Student: The target is selenide, water dikinase from Rhodobacterales: MSPRPQLVLIGGGHAHALVLREQPLPSGLSVTLIDPSPKAAYSGMLPGFIAGHYPRAALEIDLARLATAAGARLVTGRAEGIDRARRHVLVAGQAPVPYDILSLDIGITSDLPDLAGFADHAVPAKPLGHFADRWAGFLAGVAAGRSVPRVAVIGAGVAGVELALAARYRLAQNGAAPEVTLIDAADEILRELRPGARAALLAAIGRAGIALRTGGRIARIGPEGVTLATGETIPAAFVIGAAGARPQGWLVETGLGLTDGFVTVDRTLRSVSDPRIFAAGDCAHLSHAPRPKAGVFAVREAPILRQNLIAALTAGRLRAYRPQRHYLKLVSMGEKRAAADRLALRIEGRWVWRWKDRIDRGFMRRFHDLPPAGRP

The starting design is a 70-residue minibinder: DDLSDFDENIRRVRRLLLLILEAEYEDFKDFDDFDKDRFERLYDKIKNTDDDDLEDVVFEFIDFITDLEY

Backbone model:
């Protein structure tokens, strides 16, 4: 007798969290979730957490309780490979996990760890749970007089700007005289935004007194701060990495069809190169309708992903996912103000922040009232 | 928190809400689950509601966009 079909979900990203939460999976399946952390952070609320507008619990999904509620097993570990011939997921320091159908929602990573001194002296913005722990420790150090309130942020894309504004706001609330520096290799920043939103964020950077260093390449990071290729050192006691976004490197070793390092999927979210493997969220490249990496796509992918994972396990019919062409981006500004990036016009204010807050809290409310994690 | 920045630029906020809705319509009008009646009611409401009452309509706007995109 063959054992129960094995569905394996790598990563507790938002698509997988919704797959596990929205409806019970068939009781005849053995479902395993693999994630390096028992909690997943909702990235949309990370700047608000840094700014002090949310407690950490408000942006965390309890993956252990979520898995238990779904009748799934959580394997706490870092996936580092897929043996497709044997149909095993390779998990760092643990026994491989067998699968019949596999889904990836592992997000993206950064090449900043390759920068000299980064691993020892900086904090990557992802994984978000790790960043949150390091930030809390830094704040405690500043409050105790063990650390100076001096922050550098590497990368002045939207994410980096949000983190810098949030850090500046939070440190100012303690009566400190914070020094925050944004560093980017490009000569101009935020060119990915429409002109109105870009103008709003540049104005917010100016009002916050954040120092902007453009055009420079970083040579190394040390305990003293960030040293540029010119030899100049930008002093910092806490360095945030918010640049160098790239797909997770271990995907290359899987032999899956990749587009720019992302898992190439068809309209059903299935790998174009392996009919047993699906991908959603930021780690996936939608070959039929390429889209930017944004959390809104993962949320709308989830019901289609759920249906197709079940269909693949039961030889059923797969359904197509149709992404929207554009999306509304709401960008926080440290204080309770935000900008909306949808039109060329400048759209910002406290009402935009309340708009973002309502959306973010609404998403997290889906994960309220989870039962306790399973009994041993 | 209040929406005090509405009071300073109420006509501009109204115009922005209508323009956002027009852009959303163009992106979603061909989806099978697009609620055209709800869109039309909200659009007319934002256009015609007195300045003093617009704040409540903004929450309705937010819920519509949330249901549409999120």
């Amino acid at each position: 007798m063959s054992p129960r079909p094995q569905l394996v979900l790598i990563g507790g990203g938002h698509a997988h969290a919704l797959v596990l939460r929205e409806q019970p999976l068939p009781s005849g399946l053995s479902v395993t979730l693999i994630d390096p952390s028992p909690k997943a952070a909702y990235s949309g609320m990370l700047p608000g957490f840094i700014a002090g507008h949310y407690p950490r619990a408000a942006l965390e999904i309890d993956l252990a309780r979520l898995a238990t509620a779904a009748g799934a097993r959580l394997v706490t570990g870092r996936a580092e490979g897929i043996d497709r011939a044997r149909r095993h997921v390779l998990v760092a320091g643990q026994a491989p996990v067998p699968y019949d159908i596999l889904s990836l929602d592992i997000g993206i990573t950064s090449d900043l760890p390759d920068l000299a001194g980064f691993a020892d002296h900086a904090v990557p913005a992802k994984p978000l749970g790790h960043f949150a722990d390091r930030w809390a420790g830094f704040l405690a150090g500043v409050a105790a007089g063990r650390s100076v309130p001096r922050v550098a942020v590497i990368g002045a894309g939207v994410a980096g700007v949000e983190l810098a504004l949030a850090a500046r706001y939070r440190l100012a609330q303690n009566g400190a005289a914070p020094e925050v520096t944004l560093i980017d290799a490009a000569d101009e920043i935020l060119r990915e935004l429409r002109p109105g939103a870009r103008a709003a964020l540049l104005a917010a950077i100016g009002r916050a007194g954040i120092a902007l260093r453009t055009g420079g390449r970083i040579a190394r990071i040390g305990p003293e701060g960030v040293t540029l290729a010119t030899g100049e050192t930008i002093p910092a006691a806490f360095v945030i990495g918010a640049a160098g976004a790239r797909p997770q490197g271990w995907l290359v070793e899987t032999g899956l069809g990749l587009t720019d390092g992302f898992v190439t999927v068809d309209r059903t979210l299935r790998s174009v190169s392996d009919p047993r493997i699906f991908a959603a969220g930021d780690c996936a490249h939608l070959s039929h309708a390429p889209r930017p990496k944004a959390g809104v796509f993962a949320v709308r992918e989830a019901p289609i992903l759920r249906q197709n994972l079940i269909a693949a396990l039961t030889a059923g019919r797969l359904r197509a996912y149709r992404p929207q062409r554009h999306y509304l981006k709401l960008v926080s500004m440290g204080e309770k103000r935000a900008a909306a990036d949808r039109l060329a016009l400048r759209i910002e204010g406290r009402w935009v922040w309340r708009w973002k807050d309502r959306i973010d809290r609404g998403f997290m409310r889906r994960f309220h009232d989870l039962p306790p994690a399973g009994r041993p | 928190d209040d929406l005090s920045d509405f009071d300073e630029n109420i006509r501009r906020v109204r115009r922005l809400l209508l323009l956002i809705l027009e852009a959303e319509y163009e992106d979603f009008k061909d989806f099978d689950d697009f609620d055209k009646d709800r869109f039309e009611r909200l659009y007319d409401k934002i256009k015609n509601t007195d300045d003093d009452d617009l704040e409540d309509v903004v929450f309705e706007f937010i819920d519509f966009i949330t249901d549409l995109e999120y």

What is the site like?

Tutor: It is a hydrophobic patch, including the target's Ile347, Trp351, Trp355 and Ile359, bordered by arginines such as Arg342, Arg354 and Arg358. The binder meets it mainly with helices 1 and 3. Here, residues numbered up to 70 are the binder's, and higher numbers are the target's. The structures, and each verdict on whether binding rises, falls or holds, are computed rather than measured.

Student: In the first round, would Glu24 to His hurt how this binder sticks to the target?

Tutor: Yes, it's predicted to hurt. Glu24, on helix 1, forms a salt bridge with the target's Arg342. Histidine rests against Tyr327 instead, which probably doesn't make up for the lost charge pair. Glu24 stays.

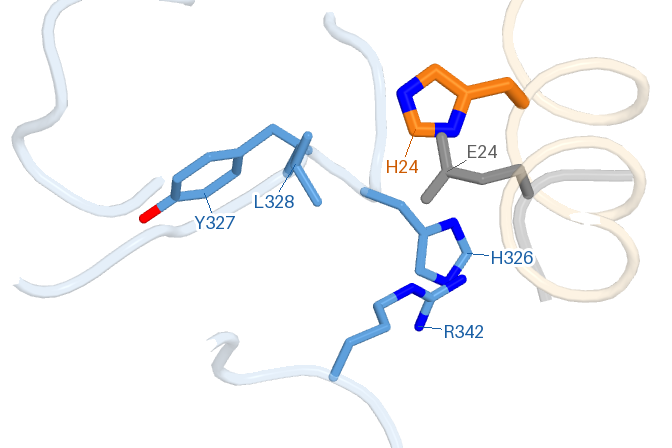
Glu24 to His near His326, Tyr327, Leu328 and Arg342, with the old side chain gray, the new one orange and target residues blue. Dashes in these pictures mark polar contacts in a single prediction; the description keeps to bonds found in a majority of the models.

Student: Do Arg12 to Gln, Leu16 to Lys, Phe28 to His and Phe61 to Tyr together reduce affinity?

Tutor: Yes, predicted affinity decreases. On helix 1, Gln12 loses arginine's hydrogen bond to the Arg346 backbone. Lys16 bonds there instead and still touches Ile347, but leaves Leu345, while His28 only grazes Gln324, where phenylalanine packs. On helix 3, Tyr61 keeps the contact with Trp355. Poorer packing may be the cost, though no single substitution can be blamed. None is kept.

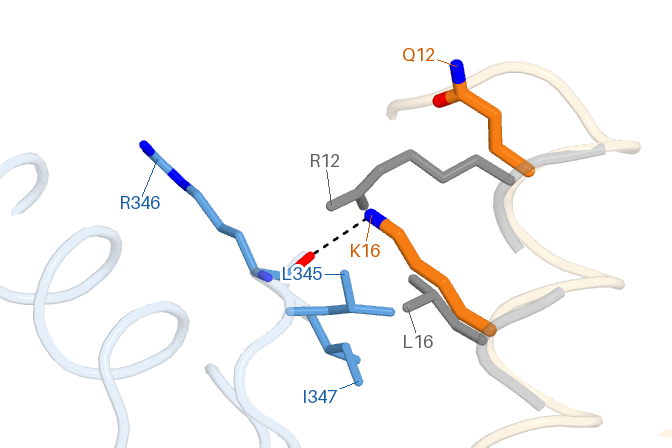
Leu16 to Lys and Arg12 to Gln, with target Leu345, Arg346 and Ile347.

Student: Does combining Leu3 to His, Glu24 to Gln, Phe31 to Leu and Phe59 to Leu compromise binding?

Tutor: Yes, the prediction is far worse. In the binder's loops, position 3 lets go of Trp351 and Arg354, and position 31 of Arg322 and Gln324. Neutral Gln24 cannot form the Arg342 salt bridge, though Leu59 still lies against Arg358. Several anchors seem to loosen at once, so the starting design stands.

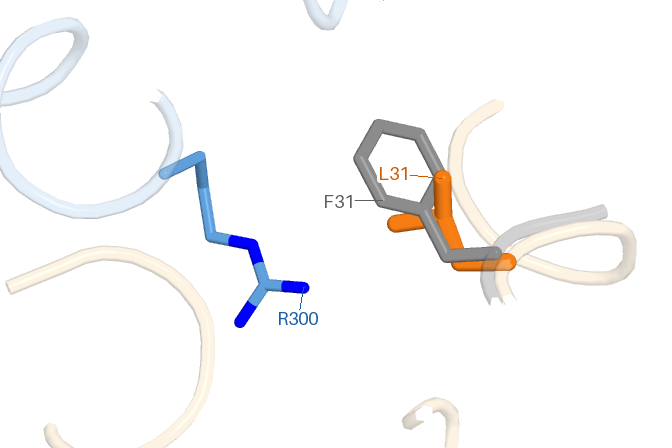
Phe31 to Leu near target Arg300, with the old binder laid onto the new pose.

Student: Tell me whether the Thr66 to Phe variant loses or gains affinity.

Tutor: It is predicted to gain affinity. Threonine, on helix 3, touches only Ile359, whereas phenylalanine also reaches Gly362 and Phe363. Glycine has no side chain, so it plausibly leaves room for a ring between those hydrophobic neighbours. Phe66 is carried forward.

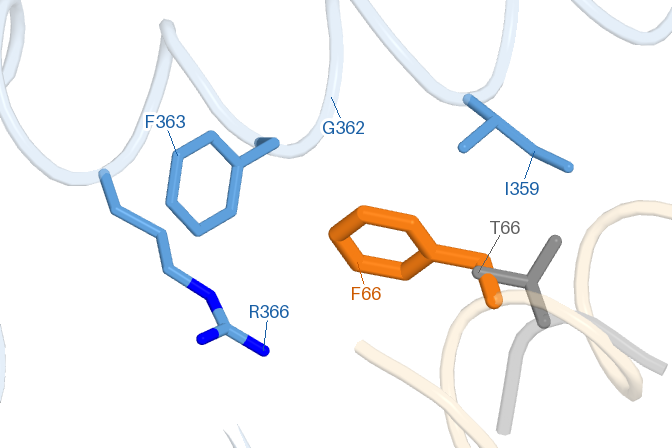
Thr66 to Phe, with target Ile359, Gly362, Phe363 and Arg366.

Student: Does binding rise when Glu55 to Arg is added?

Tutor: Yes, computed binding rises, and Arg55 is kept. The local contacts don't explain it: Glu55, on helix 3, pairs with Arg354, while arginine finds no lasting partner. Elsewhere Asp5 gains contacts with Gly349 and Arg350 as some other packing is lost, so the benefit may be indirect.

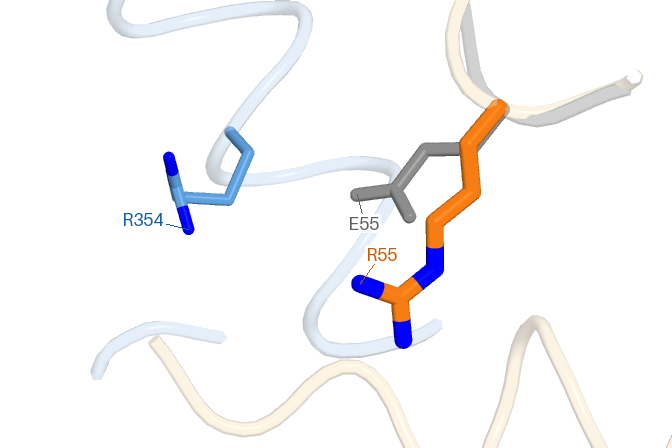
Glu55 to Arg, with target Arg354.

Student: How would you characterise the outcome of Ala23 to Tyr?

Tutor: Predicted binding is greatly impaired. This helix 1 position keeps its backbone hydrogen bond to Arg342, and the ring adds contact with Leu343, but Asp5 loses its hold on Arg337, Gly349 and Arg350. Fitting in the extra bulk may disturb the rest of the helix. Ala23 stays.

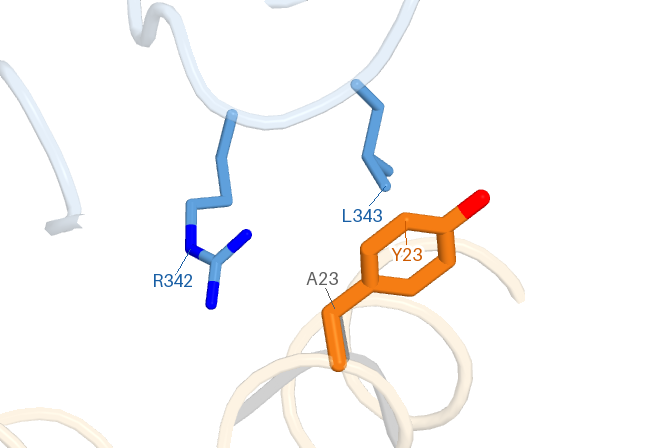
Ala23 to Tyr, with target Arg342 and Leu343.

Student: Would Leu19 to Arg hurt binding?

Tutor: No, the prediction shows no real effect. Either side chain only brushes Leu343 and Leu345 from helix 1, suggesting an edge position where a charge can stay in water. Leu19 is retained.

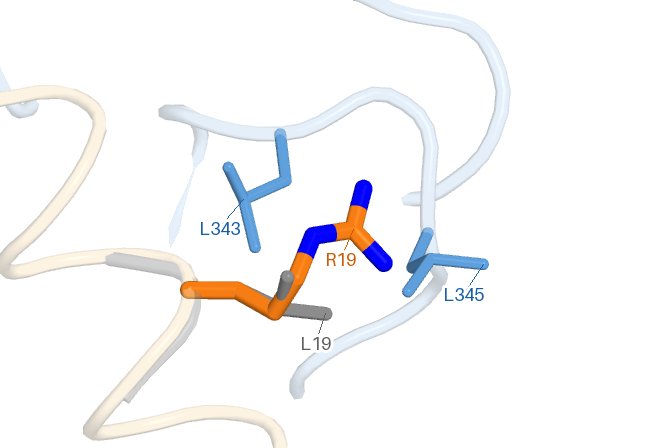
Leu19 to Arg, with target Leu343 and Leu345.

Student: Does Ile20 to Gln reduce the binder's affinity?

Tutor: Yes, modelled affinity drops sharply. Ile20, on helix 1, nestles among Leu343, Ile347 and Trp355. Glutamine instead touches Leu328 and hydrogen bonds to Arg342, and the binder shifts on the target. A polar amide seems a poor substitute in that hydrophobic cluster, so Ile20 stays.

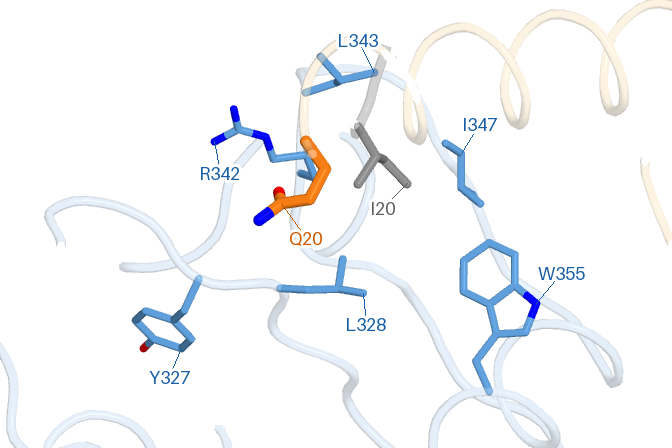
Ile20 to Gln, with target Tyr327, Leu328, Arg342, Leu343, Ile347 and Trp355.

Student: Does Phe59 to Asp compromise binding relative to the best design so far?

Tutor: No, it's predicted to roughly match it. Phe59, on helix 3, leans on Arg358. Aspartate keeps that contact and forms salt bridges with Arg354 and Arg358. Exposed charge pairs compete with water, which may be why they bring no net gain. Phe59 remains.

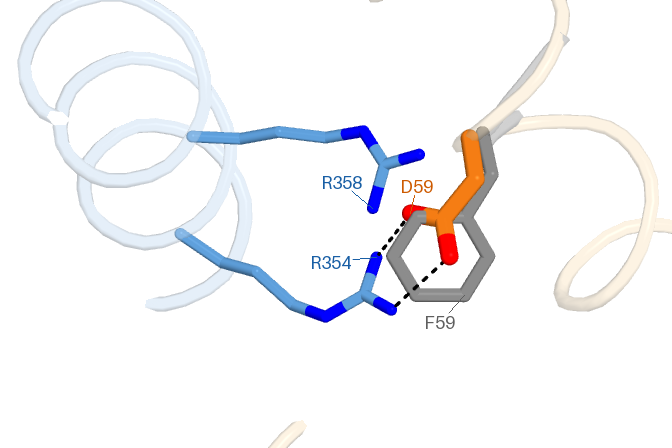
Phe59 to Asp, with target Arg354 and Arg358.

Student: Does the Glu24 to Asp variant lose or gain affinity?

Tutor: It loses a great deal of predicted affinity and is dropped. The Arg342 salt bridge survives, so charge alone isn't enough. Aspartate is one carbon shorter, and reaching the arginine may pull helix 1 out of place, which would fit Asp5 losing Arg350 and Leu16 trading Leu345 for Leu343.

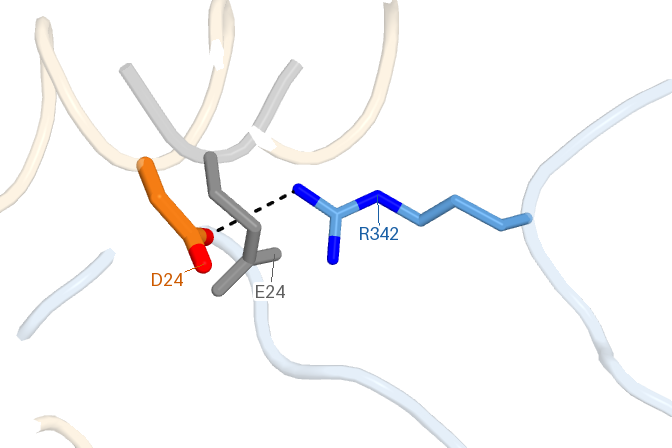
Glu24 to Asp, with target Arg342.

Student: Does binding rise in the round combining Leu16 to Ile, Lys36 to Arg, Val58 to Phe and Glu69 to Tyr?

Tutor: Yes, it's predicted to rise. On helix 3, Phe58 reaches Trp351 and Trp355, where valine has no stable contact. Tyr69 preserves the hydrogen bond to the Leu328 backbone and adds packing against Val296, Tyr327 and Leu328. Ile16 keeps Ile347 and exchanges Leu345 for Trp351, while position 36, on helix 2, stays off the interface. The new rings plausibly help by covering hydrophobic surface, but no substitution is tested alone. All four are carried forward.

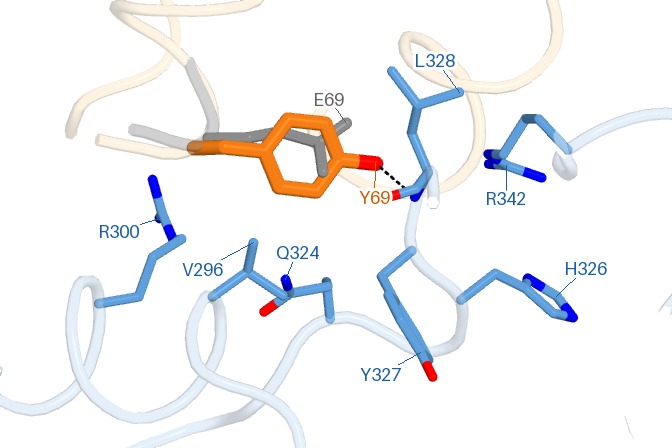
Glu69 to Tyr, with target residues including Val296, Tyr327 and Leu328.

Student: Characterise the binding outcome of Asp5 to Glu.

Tutor: Predicted binding is essentially unchanged. Asp5, early in helix 1, sits against Gly349 and Arg350 and hydrogen bonds to the backbones of Arg350 and Trp351. Glutamate keeps only the Arg350 bond but adds a salt bridge with Arg337, apparently an even trade. Asp5 stays.

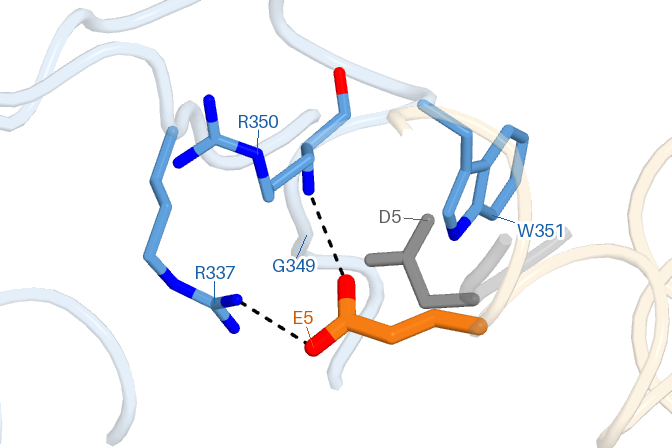
Asp5 to Glu, with target Arg337, Gly349, Arg350 and Trp351.

Student: Would Phe39 to Tyr hurt how the binder sticks?

Tutor: No, little effect is expected. Neither ring engages the target from this helix 2 position, so the added hydroxyl presumably has nothing to offer the interface. Phe39 is retained.

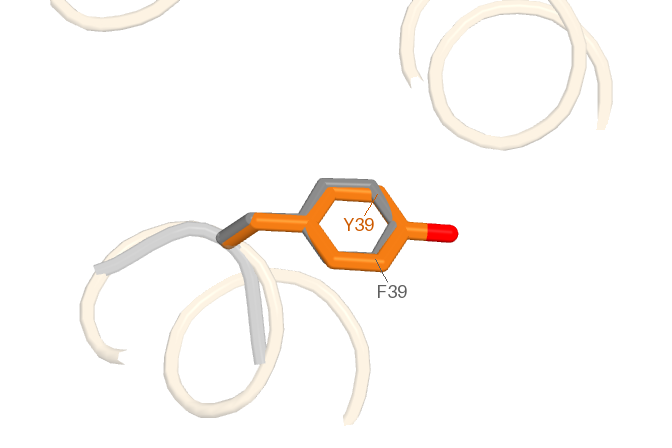
Phe39 to Tyr, with no target residue close enough to be drawn.

Student: Does Phe61 to Tyr, on its own, reduce affinity?

Tutor: No, computed affinity seems steady. Both rings lie against Trp355, so the ring probably matters more than the hydroxyl. That hints that the second round's loss comes from its other substitutions, although the surrounding design differs. Phe61 stays.

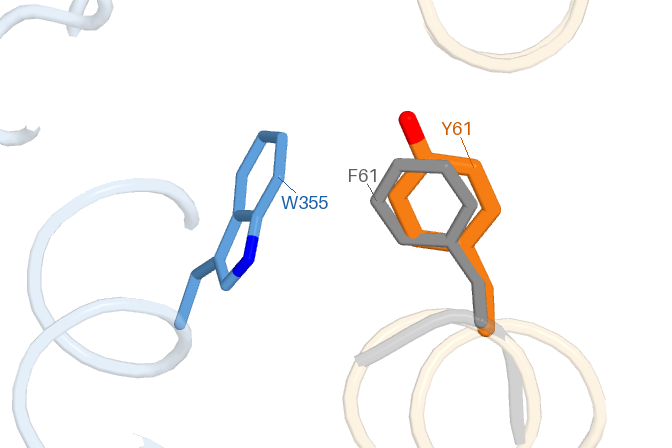
Phe61 to Tyr, with target Trp355.

Student: Does Phe59 to Tyr compromise binding relative to the best design so far?

Tutor: No, the two are predicted to be about level. Tyrosine keeps phenylalanine's packing against Arg354 and Arg358 and adds a hydrogen bond to Arg354. As with aspartate, an extra polar contact here seems to be worth little. Phe59 remains.

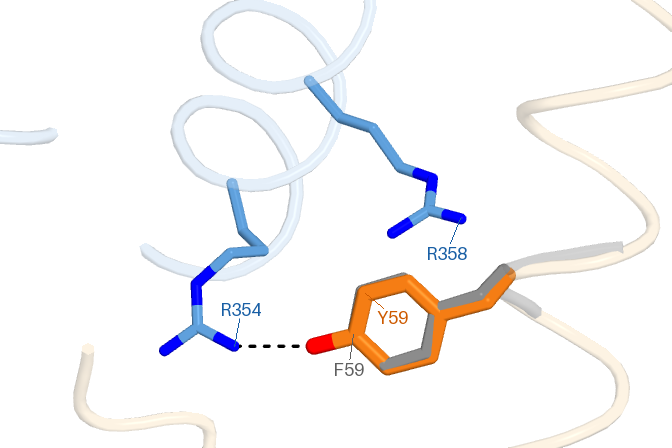
Phe59 to Tyr, with target Arg354 and Arg358.

Student: Which design is best overall?

Tutor: The one carrying Leu16 to Ile, Lys36 to Arg, Glu55 to Arg, Val58 to Phe, Thr66 to Phe and Glu69 to Tyr. It is predicted to bind far better than the start, with a confidently modelled interface. Its sequence is: DDLSDFDENIRRVRRILLLILEAEYEDFKDFDDFDRDRFERLYDKIKNTDDDDLRDVFFEFIDFIFDLYY

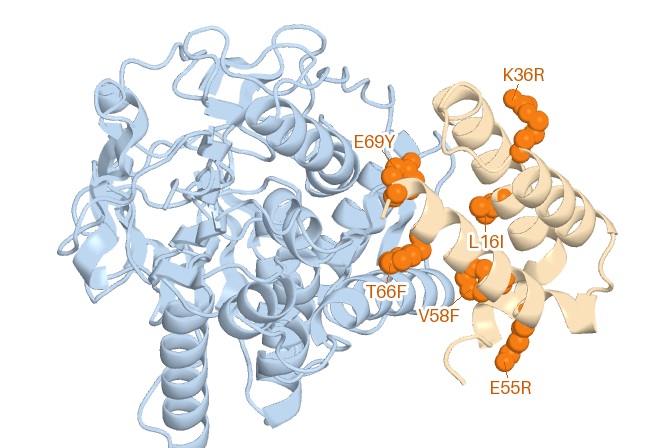
The final complex, with the target pale blue, the binder pale orange and side chains that differ from the start as orange spheres.

Student: So what does this target want from a binder?

Tutor: The predictions favor broad hydrophobic coverage. On helix 3, the clearest case is Phe66 against the target's Ile359, Gly362 and Phe363. Phe58 on the tryptophans, Tyr69 by Tyr327 and helix 1's Ile16 are supported only as part of a group. Helix 1 does best with hydrophobic Ile20, small Ala23, and Glu24, whose charge and length both appear to suit Arg342. Arginine is favored over glutamate at 55, for unclear reasons.

Binder positions 5, 19, 39, 59 and 61 tolerate the alternatives tried, and extra salt bridges to the bordering arginines don't reliably improve predicted binding. The predictions argue against a polar residue at 20, a bulky ring at 23, and a shorter or uncharged replacement for Glu24.